Scientist: Two chains to start with. The target is BrxF, the P-loop-containing protein of a Clostridium BREX-3 system, possibly only one domain of it: MTDAVAAAKSKRNKLIIVNTKKVAFEKAIAAIGLDCINLNLLLSEKLLEIPVSKRSRSVDSFIKDLIKSNNMNTLALSNYELLFLPELKQDPMRLFEDLSKERVILIVWEGRYENNSLYYAEPWHREYREYKDLDAIIVQGNI
The starting binder is a nanobody: EVQLVESGGGLVQAGGSLRLSCVASGIIDSISKMAWYRQPPGNERDWVATILRALIFYADSVKGRFTVSRDNAKNTLYLQMNSLEPEDTATYYCWDSSNYIWGQGTLVTVSS

The predicted pose of the binder on its target:
Amino acid sequence: MTDAVAAAKSKRNKLIIVNTKKVAFEKAIAAIGLDCINLNLLLSEKLLEIPVSKRSRSVDSFIKDLIKSNNMNTLALSNYELLFLPELKQDPMRLFEDLSKERVILIVWEGRYENNSLYYAEPWHREYREYKDLDAIIVQGNI
Amino acid sequence: EVQLVESGGGLVQAGGSLRLSCVASGIIDSISKMAWYRQPPGNERDWVATILRALIFYADSVKGRFTVSRDNAKNTLYLQMNSLEPEDTATYYCWDSSNYIWGQGTLVTVSS
Repeated sequence: MTDAVAAAKSKRNKLIIVNTKKVAFEKAIAAIGLDCINLNLLLSEKLLEIPVSKRSRSVDSFIKDLIKSNNMNTLALSNYELLFLPELKQDPMRLFEDLSKERVILIVWEGRYENNSLYYAEPWHREYREYKDLDAIIVQGNI
Repeated sequence: EVQLVESGGGLVQAGGSLRLSCVASGIIDSISKMAWYRQPPGNERDWVATILRALIFYADSVKGRFTVSRDNAKNTLYLQMNSLEPEDTATYYCWDSSNYIWGQGTLVTVSS
């Protein structure tokens, strides 16, 4: 993980995707002294404060404000499944790529990674996403 | 390993009510995104409702008739179904997106 962070600093999109279980990711992040931001928790708190009709338009600014309020050069994000809700009208990976232009961003990916593609949910599922050939560093296995 | 077990299904007359339960064998985090889906006979699984904390979303076909809730102390997700219609006949599944797991389902049959 430390090697991946160092390698990411030289890229335009400083995104690292760690394909592992959430518990293992959180332990590894804590071991290297990084904070792990829980987006489901923090974003849901913000969204509950505004009318339903404004929620999808507000997500991007809420996340950017949450990230901006953290002063660390490298951030880890977890519990972001809220972003896959069709009602919020977000593209989670594009959002993470954009955030990673200024800081190293690590995310945990518990879904499938096959043939250089990330998969969320099943093809028939309303939240299905497929991300092919992402400009990101992929870390697999035990960490 | 976390397992989800649905219960509360059965045969009910149109206009009736049922309450489904989904009990997890492990701990469900209060911020886990959970959902109810249903699979009518011979059809694909359809979305019913999603809950994350107090954020709740319903399919248009069940709004006002179904209510989803969660009791984190009991590791249980509920679906209260009122004003049941024959079109609600399906196997009902709970889903935990955080652990990528499905329950085995509980059958609801609504007779006319």
Where does the binder sit?

Colleague: On a surface that mixes greasy and charged patches. One helix offers Asn40, Leu41, Ser44, Glu45, Leu47 and Leu48; another stretch offers Glu81, Leu82, Leu85 and Glu87. Beyond them lie Glu110, Gly111 and Tyr120, then a loop with Glu122, Trp124, His125 and Glu127. The binder's first two loops, CDR1 and CDR2, cover the helices, while CDR3 and some framework residues face the rest. Numbers simply run along each chain, not by an antibody scheme. Structures and outcomes alike are computed, a model's own judgement of the interface, and nothing here is measured.

Scientist: Take valine in place of Leu52, in CDR2. The leucine lies against the target's Asn40 and Leu82. Is binding increased, decreased or unchanged?

Colleague: Increased, by prediction, so Val52 enters the current lead. It keeps both neighbors, though nearby Leu55 loses its touch on Leu82. Perhaps the smaller side chain simply fits better; the contacts themselves don't show a gain.

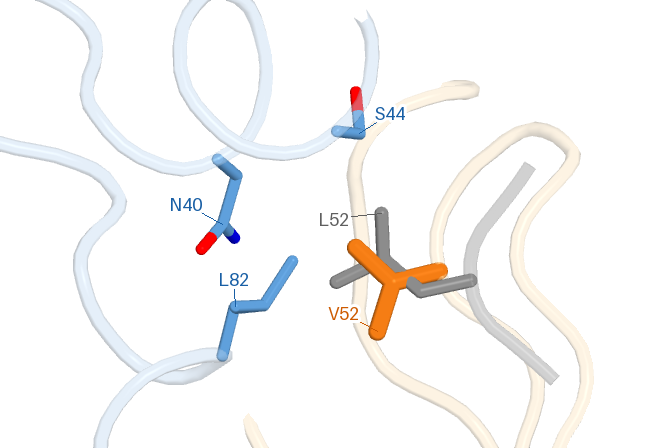
Valine in place of Leu52, with the old side chain gray, the new one orange and the target's Asn40, Ser44 and Leu82 blue. Dashes in these pictures mark polar contacts in a single prediction; the text follows the consensus of the predictions, so the two can differ.

Scientist: Next, two edits together: leucine in place of Ile31 in CDR1, and phenylalanine in place of Leu55 in CDR2. Ile31 hydrogen-bonds Asn40 through its backbone and touches Asn79; Leu55 nestles among Ser44, Leu47 and Leu48. Is this variant a tighter or a looser binder than the current lead?

Colleague: Much looser, as modelled, and the lead stands. Yet Leu31 keeps the backbone bond and swaps Asn79 for Leu41, while Phe55 keeps its neighbors and adds Leu82. The contacts don't explain so large a drop, and the pair can't be separated.

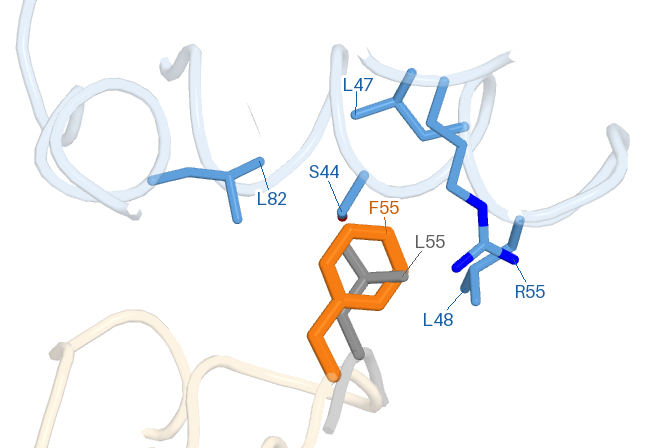
Phenylalanine in place of Leu55, near the target's Ser44, Leu47, Leu48, Arg55 and Leu82.

Scientist: Now glutamine in place of Arg53 in CDR2, with lysine in place of Tyr100 in CDR3. Arg53 rests on Leu41. Tyr100 lies against Ala121 and Glu122 and hydrogen-bonds the backbone of Glu122. What happens to binding?

Colleague: It likely goes down, a long way, and neither edit is kept. The model can't settle on a pose, so there are no new contacts to read. One inference is that lysine can't replace the flat aromatic surface of Tyr100, but the glutamine may share the blame.

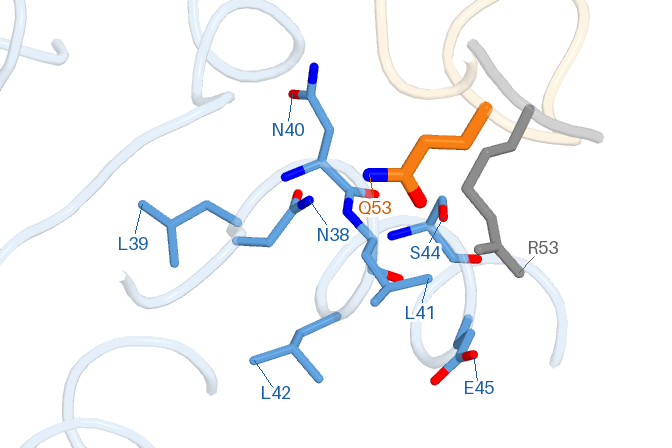
Glutamine in place of Arg53, laid onto the earlier design's pose, with the target's Asn38, Leu39, Asn40, Leu41, Leu42, Ser44 and Glu45.

Scientist: Back to CDR1: threonine in place of Ile28 and aspartate in place of Ile31. Ile28 has no steady contact with the target; Ile31 has its backbone bond to Asn40 and a touch on Asn79. Does the change cost us anything?

Colleague: No, the predicted binding improves, and both edits join the current lead. Asp31 keeps what the isoleucine had and adds a hydrogen bond to Asn38. Nearby, the binder's Asp29 now forms a salt bridge with the target's Lys22. Thr28 still touches nothing steadily. A polar side chain plausibly suits the asparagines here better than a greasy one, though the two edits weren't tried apart.

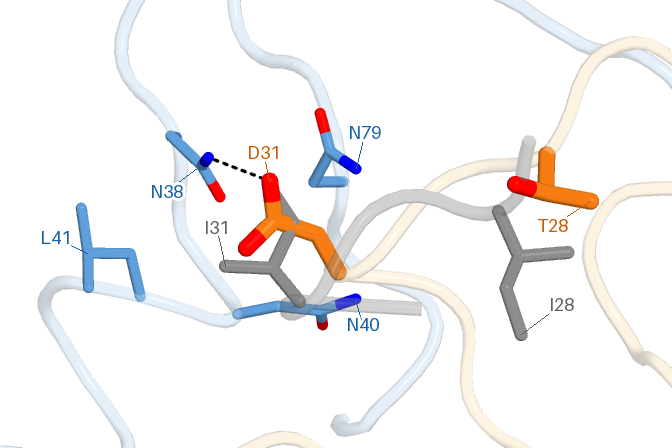
Aspartate in place of Ile31 and threonine in place of Ile28, with the target's Asn38, Asn40, Leu41 and Asn79.

Scientist: Position 52 again, this time alanine in place of Val52, which touches Asn40 and Leu82. Up, down or flat?

Colleague: Down, the model expects, so valine stays. Ala52 only grazes Ser44 and Leu82. Leu55 picks up Leu82, but Asp31 lets go of Asn79. This is a single edit, so the drop belongs to it: alanine is probably too small to fill the space.

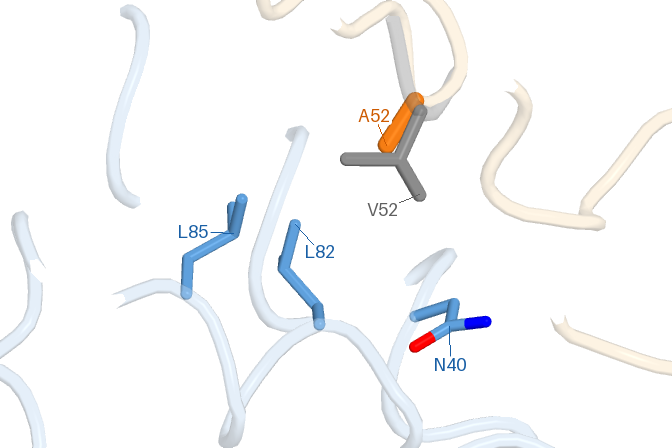
Alanine in place of Val52, with the target's Asn40, Leu82 and Leu85.

Scientist: Two more in CDR2: arginine in place of Ala54 and leucine in place of Phe57. Ala54 only skims Leu48, while Phe57 sits against Leu85 and Glu87. How would you classify the effect?

Colleague: Increased, again a prediction, and both edits carry forward. Arg54 now lies properly against Leu48, and Leu57 keeps both of the phenylalanine's neighbors. In exchange, Asp31 loses Asn79 and Arg53 loses Ser44. The longer arginine may simply cover more of the target, but nothing here divides the credit.

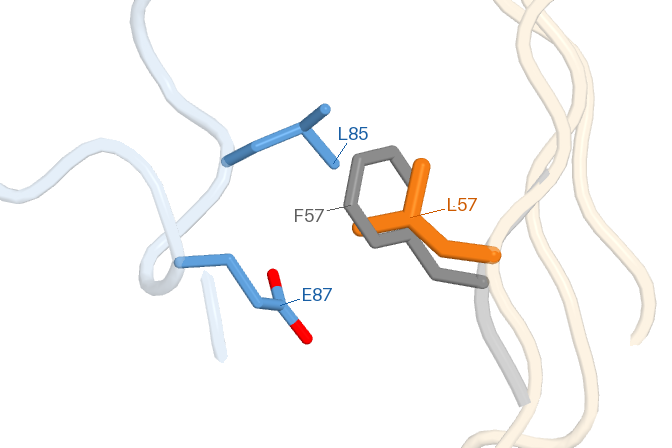
Leucine in place of Phe57, beside the target's Leu85 and Glu87.

Scientist: CDR1 once more: asparagine in place of Asp29 and proline in place of Lys33. Asp29 holds the salt bridge with Lys22. Lys33 has a salt bridge with Glu127, hydrogen bonds to Tyr120 and to the backbone of Glu81, and contact with Glu81 and Leu85. Tighter or looser?

Colleague: Far looser, by the model's estimate, and the current lead is unchanged. Pro33 keeps only Glu81, and Asn29 just brushes Lys22 and Asn79. The binder's Tyr37 also loses His125 and its Arg45 loses Trp124, while Trp47 gains Glu87. Both edits remove a charge that had an opposite partner on the target, which is a likely reason for the fall.

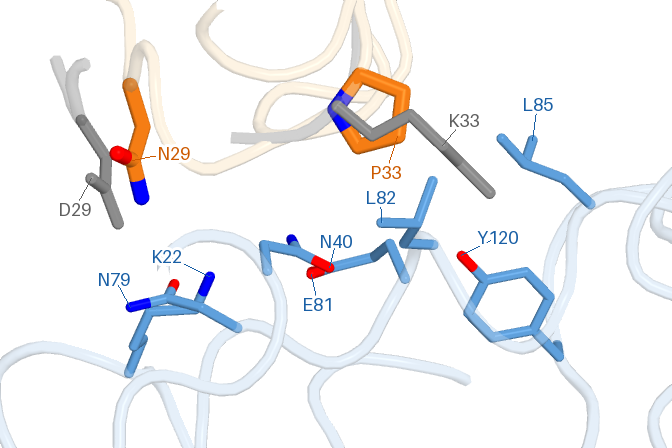
Proline in place of Lys33 and asparagine in place of Asp29, with the target's Lys22, Asn40, Asn79, Glu81, Leu82, Leu85 and Tyr120.

Scientist: What if proline in place of Lys33 comes instead with valine in place of Thr50? Lys33 has the same contacts as before, and Thr50, in CDR2, touches Leu85. Where does binding go?

Colleague: It likely falls steeply, and neither edit is taken up. No dependable pose emerges. Proline at 33 is common to this variant and the previous one, and it can't supply lysine's positive charge, so it is the natural suspect. What valine does at position 50 stays unknown.

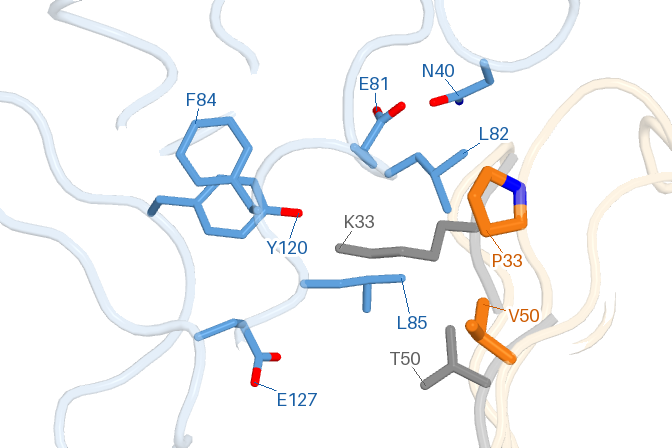
Proline in place of Lys33 and valine in place of Thr50, with the target's Asn40, Glu81, Leu82, Phe84, Leu85, Tyr120 and Glu127.

Scientist: Then isoleucine in place of Val52, with histidine in place of Tyr100. Val52 touches Asn40 and Leu82; Tyr100 now lies against Glu110, Gly111 and Tyr120. Is there a cost?

Colleague: Yes, some binding is lost in the prediction, and the lead keeps valine and tyrosine. Ile52 has the same neighbors as valine, whereas His100 keeps Gly111 and Tyr120 but drops Glu110. Ser97 also loses Glu81, and Asp31 regains Asn79. The smaller ring of histidine may cover less, but the isoleucine can't be cleared.

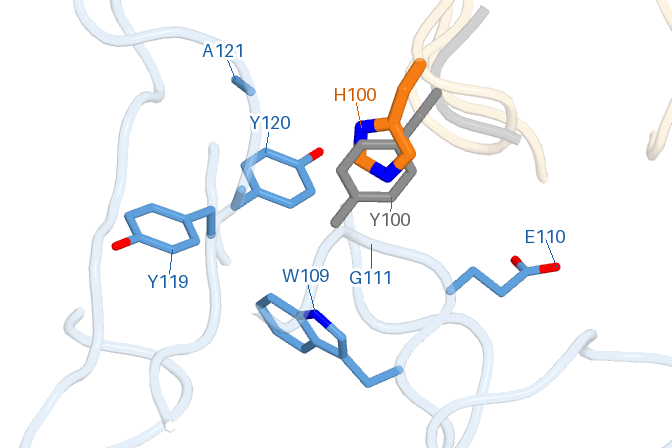
Histidine in place of Tyr100, with the target's Trp109, Glu110, Gly111, Tyr119, Tyr120 and Ala121.

Scientist: A single edit in CDR3: asparagine in place of Ser97, which sits against Glu81. Up, down or flat?

Colleague: Down, and sharply, in the model's view, so serine remains. Asn97 does gain a hydrogen bond to Tyr120, and Asp31 and Arg53 pick up Asn79 and Asn40. But Trp95 and Tyr100 both lose Tyr120, and Arg45 loses Trp124. The bulkier asparagine perhaps disturbs its aromatic neighbors, at a price one new bond doesn't repay.

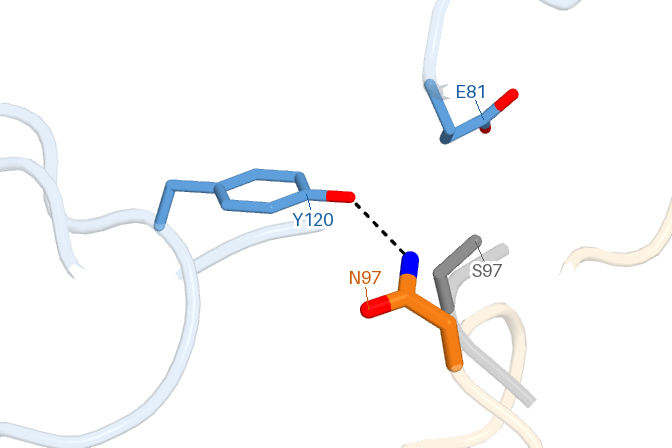
Asparagine in place of Ser97, with the target's Glu81 and Tyr120.

Scientist: Next door, lysine in place of Ser98. The serine only grazes Glu81 and Glu110. Increased, decreased or unchanged?

Colleague: Essentially unchanged, as computed, and the current lead keeps serine. That is striking, because Lys98 forms salt bridges with Glu81 and Glu110 and a hydrogen bond to Asn79, while Ser97 loses Glu81. The charges match well on paper, but the contacts don't say why they bring no gain.

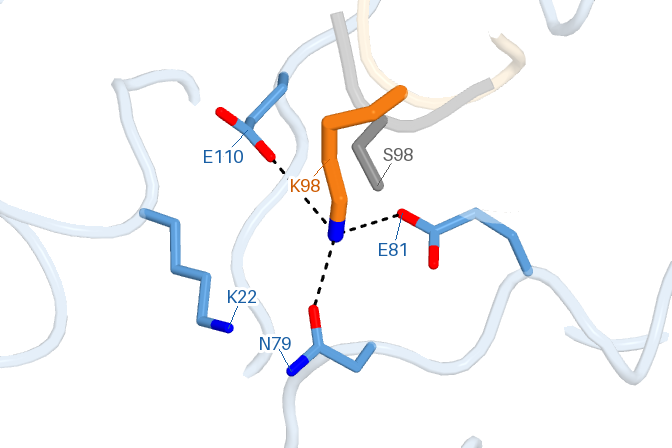
Lysine in place of Ser98, with the target's Lys22, Asn79, Glu81 and Glu110.

Scientist: Now glycine in place of Ser32 in CDR1, plus lysine in place of Leu57 in CDR2. Ser32 glances off Asn40; Leu57 lies on Leu85 and Glu87. Tighter or looser?

Colleague: Much looser is the prediction, and the lead is left alone. The pose is too uncertain to give contacts. Lysine might have been drawn to Glu87, but it puts a charge where a greasy side chain covers Leu85. That is a guess, and the glycine may contribute.

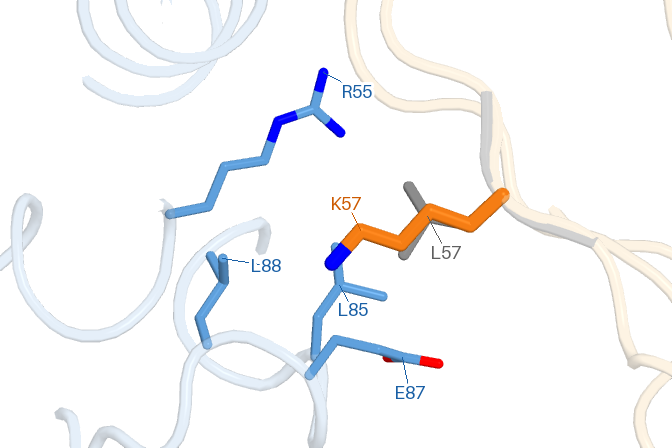
Lysine in place of Leu57, laid onto the earlier design's pose, with the target's Arg55, Leu85, Glu87 and Leu88.

Scientist: Consider valine in place of Lys33 along with phenylalanine in place of Val52. Lys33 still has its bonds to Glu81, Tyr120 and Glu127, and Val52 still touches Asn40 and Leu82. What becomes of binding?

Colleague: It probably drops, so both edits are set aside. Phe52 reaches more of the target, adding Leu41 and Ser44, but Val33 touches only Leu82. Asp31 loses its backbone bond to Asn40, Trp95 loses Tyr120 and Trp102 loses Trp124. Valine can't offer lysine's charge to the acids here, which may outweigh the extra greasy contact.

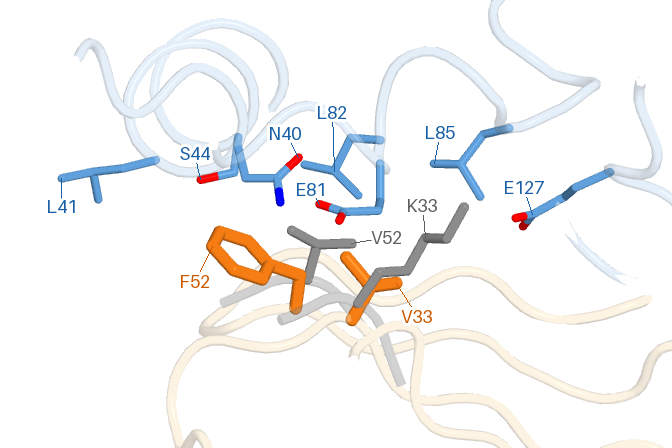
Valine in place of Lys33 and phenylalanine in place of Val52, with the target's Asn40, Leu41, Ser44, Glu81, Leu82, Leu85 and Glu127.

Scientist: And glutamine in place of Asp31, with lysine in place of Ser32? Asp31 hydrogen-bonds Asn38 and, through its backbone, Asn40; Ser32 merely brushes Asn40. Does this cost anything?

Colleague: Yes, weaker binding is expected, and the lead holds. Neither new residue finds a steady contact. Arg53 gains Asn40 and Arg54 gains a salt bridge with Glu45, but Lys33 loses Leu85 and Ser97 loses Glu81. Losing both of Asp31's hydrogen bonds is a plausible cause, with Lys32's share unknown.

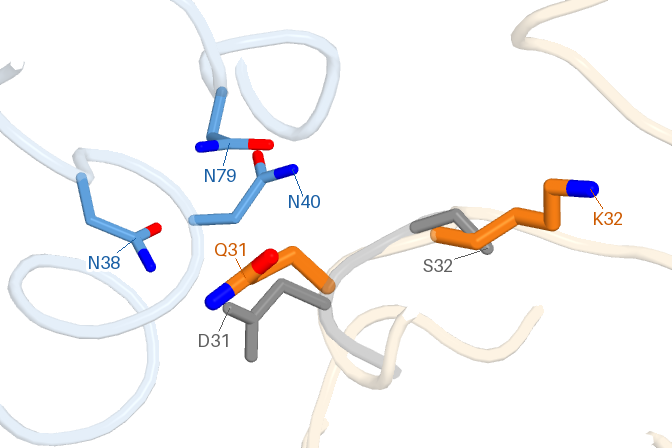
Glutamine in place of Asp31 and lysine in place of Ser32, with the target's Asn38, Asn40 and Asn79.

Scientist: In CDR3, glutamine in place of Trp95, which lies against Tyr120 and His125. Up, down or flat?

Colleague: Flat, near enough, on the model's reckoning, and tryptophan stays in the lead. Gln95 trades the aromatic contact for a hydrogen bond to His125. Lys33 touches Leu82 but loses its bond to the backbone of Glu81; Tyr100 gains Ala121, and Ser97 loses Glu81. The new polar contact may roughly pay for the lost ring.

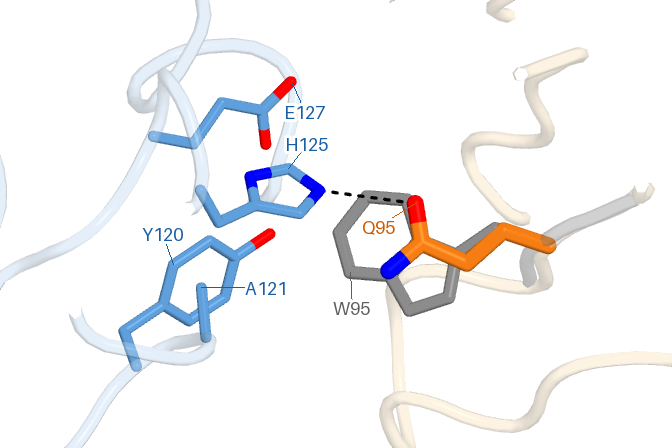
Glutamine in place of Trp95, with the target's Tyr120, Ala121, His125 and Glu127.

Scientist: Aspartate in place of Leu55, then, with serine in place of Asn99. Leu55 rests among Ser44, Leu47 and Leu82, and Asn99, in CDR3, skims Lys21 and Glu110. How do you class it?

Colleague: Strongly decreased, by prediction, and neither edit is adopted. The model finds no pose it trusts. A negative charge facing Leu47 and Leu82 is a likely culprit, though the serine was never tested apart from it.

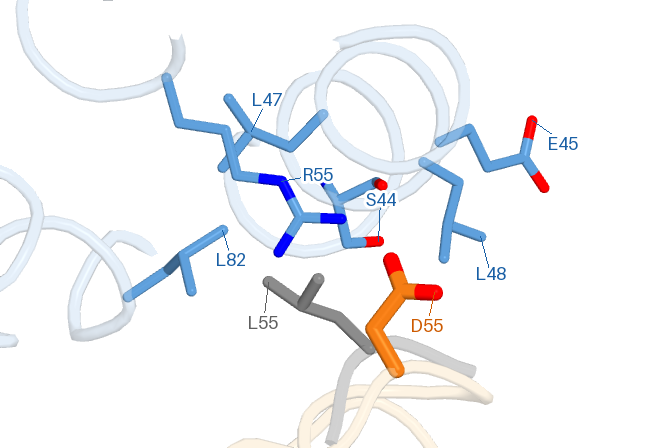
Aspartate in place of Leu55, laid onto the earlier design's pose, with the target's Ser44, Glu45, Leu47, Leu48, Arg55 and Leu82.

Scientist: And a gentler change there: isoleucine in place of Leu55, with leucine in place of Ser98. Leu55 has the same three neighbors, and Ser98 grazes Glu81 and Glu110. Tighter or looser than the current lead?

Colleague: Looser, the model suggests, so the lead keeps Leu55 and Ser98. Ile55 holds Ser44 and Leu82 but exchanges Leu47 for Leu48, and Leu98 only skims Lys22 and Glu110. Asp31 gains Asn79 and Arg53 gains Asn40 and Ser44, while Trp95 loses Tyr120 and Ser97 loses Glu81. With gains and losses this mixed, the contacts don't settle the reason.

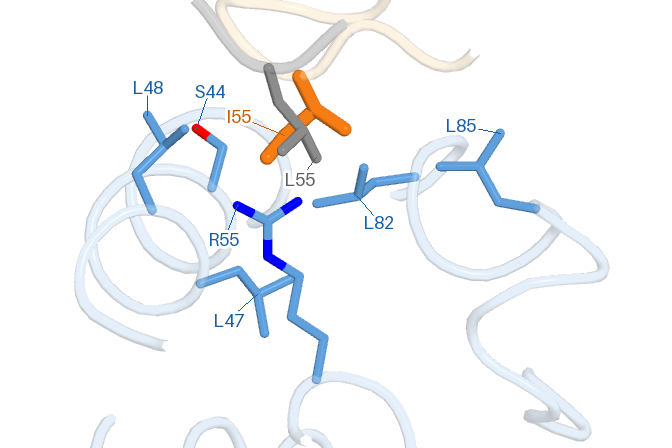
Isoleucine in place of Leu55, with the target's Ser44, Leu47, Leu48, Arg55, Leu82 and Leu85.

Scientist: So which design comes out on top?

Colleague: The lead carrying Thr28, Asp31, Val52, Arg54 and Leu57. It is predicted to bind far better than the starting design, with a confidently modelled interface. Its sequence: EVQLVESGGGLVQAGGSLRLSCVASGITDSDSKMAWYRQPPGNERDWVATIVRRLILYADSVKGRFTVSRDNAKNTLYLQMNSLEPEDTATYYCWDSSNYIWGQGTLVTVSS

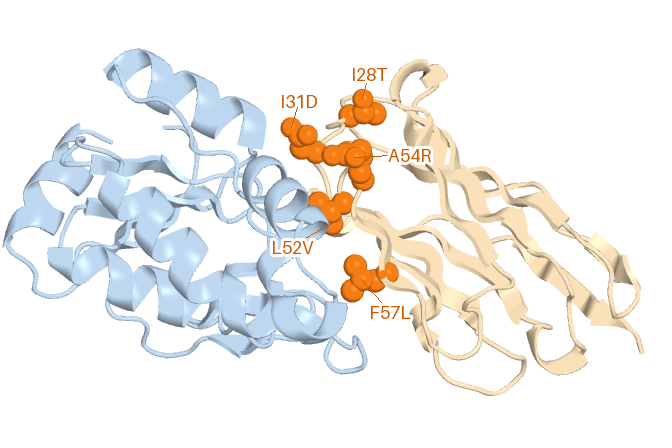
The whole final complex, target pale blue and binder pale orange, with the side chains that differ from the start as orange spheres.

Scientist: What does this target want from a binder, then?

Colleague: The predictions favor a greasy center in CDR2. Position 52 wants a mid-sized side chain: valine beats leucine and alanine in single edits, and isoleucine and phenylalanine do no better in mixed variants. Leucine is the best seen at 55, facing Ser44, Leu47 and Leu82; avoid a charge there, with the caution that every edit at 55 had a partner. Leucine at 57 suits Leu85 and Glu87, and arginine at 54 covers Leu48, though those two arrived together.

Around that center, charge and polarity matter. Keep lysine at 33, among Glu81, Tyr120 and Glu127: all three variants without it are predicted weaker, each with a second edit. Aspartate at 31 suits Asn38 and Asn40, and Asp29 pairs with Lys22.

In CDR3, keep serine at 97, where asparagine alone does great harm, and favor tyrosine at 100, with less certainty. Positions 95 and 98 look more forgiving, since glutamine and lysine there leave the prediction about level. Lys98 carries the broader warning: added salt bridges don't guarantee a better binder, even in the model.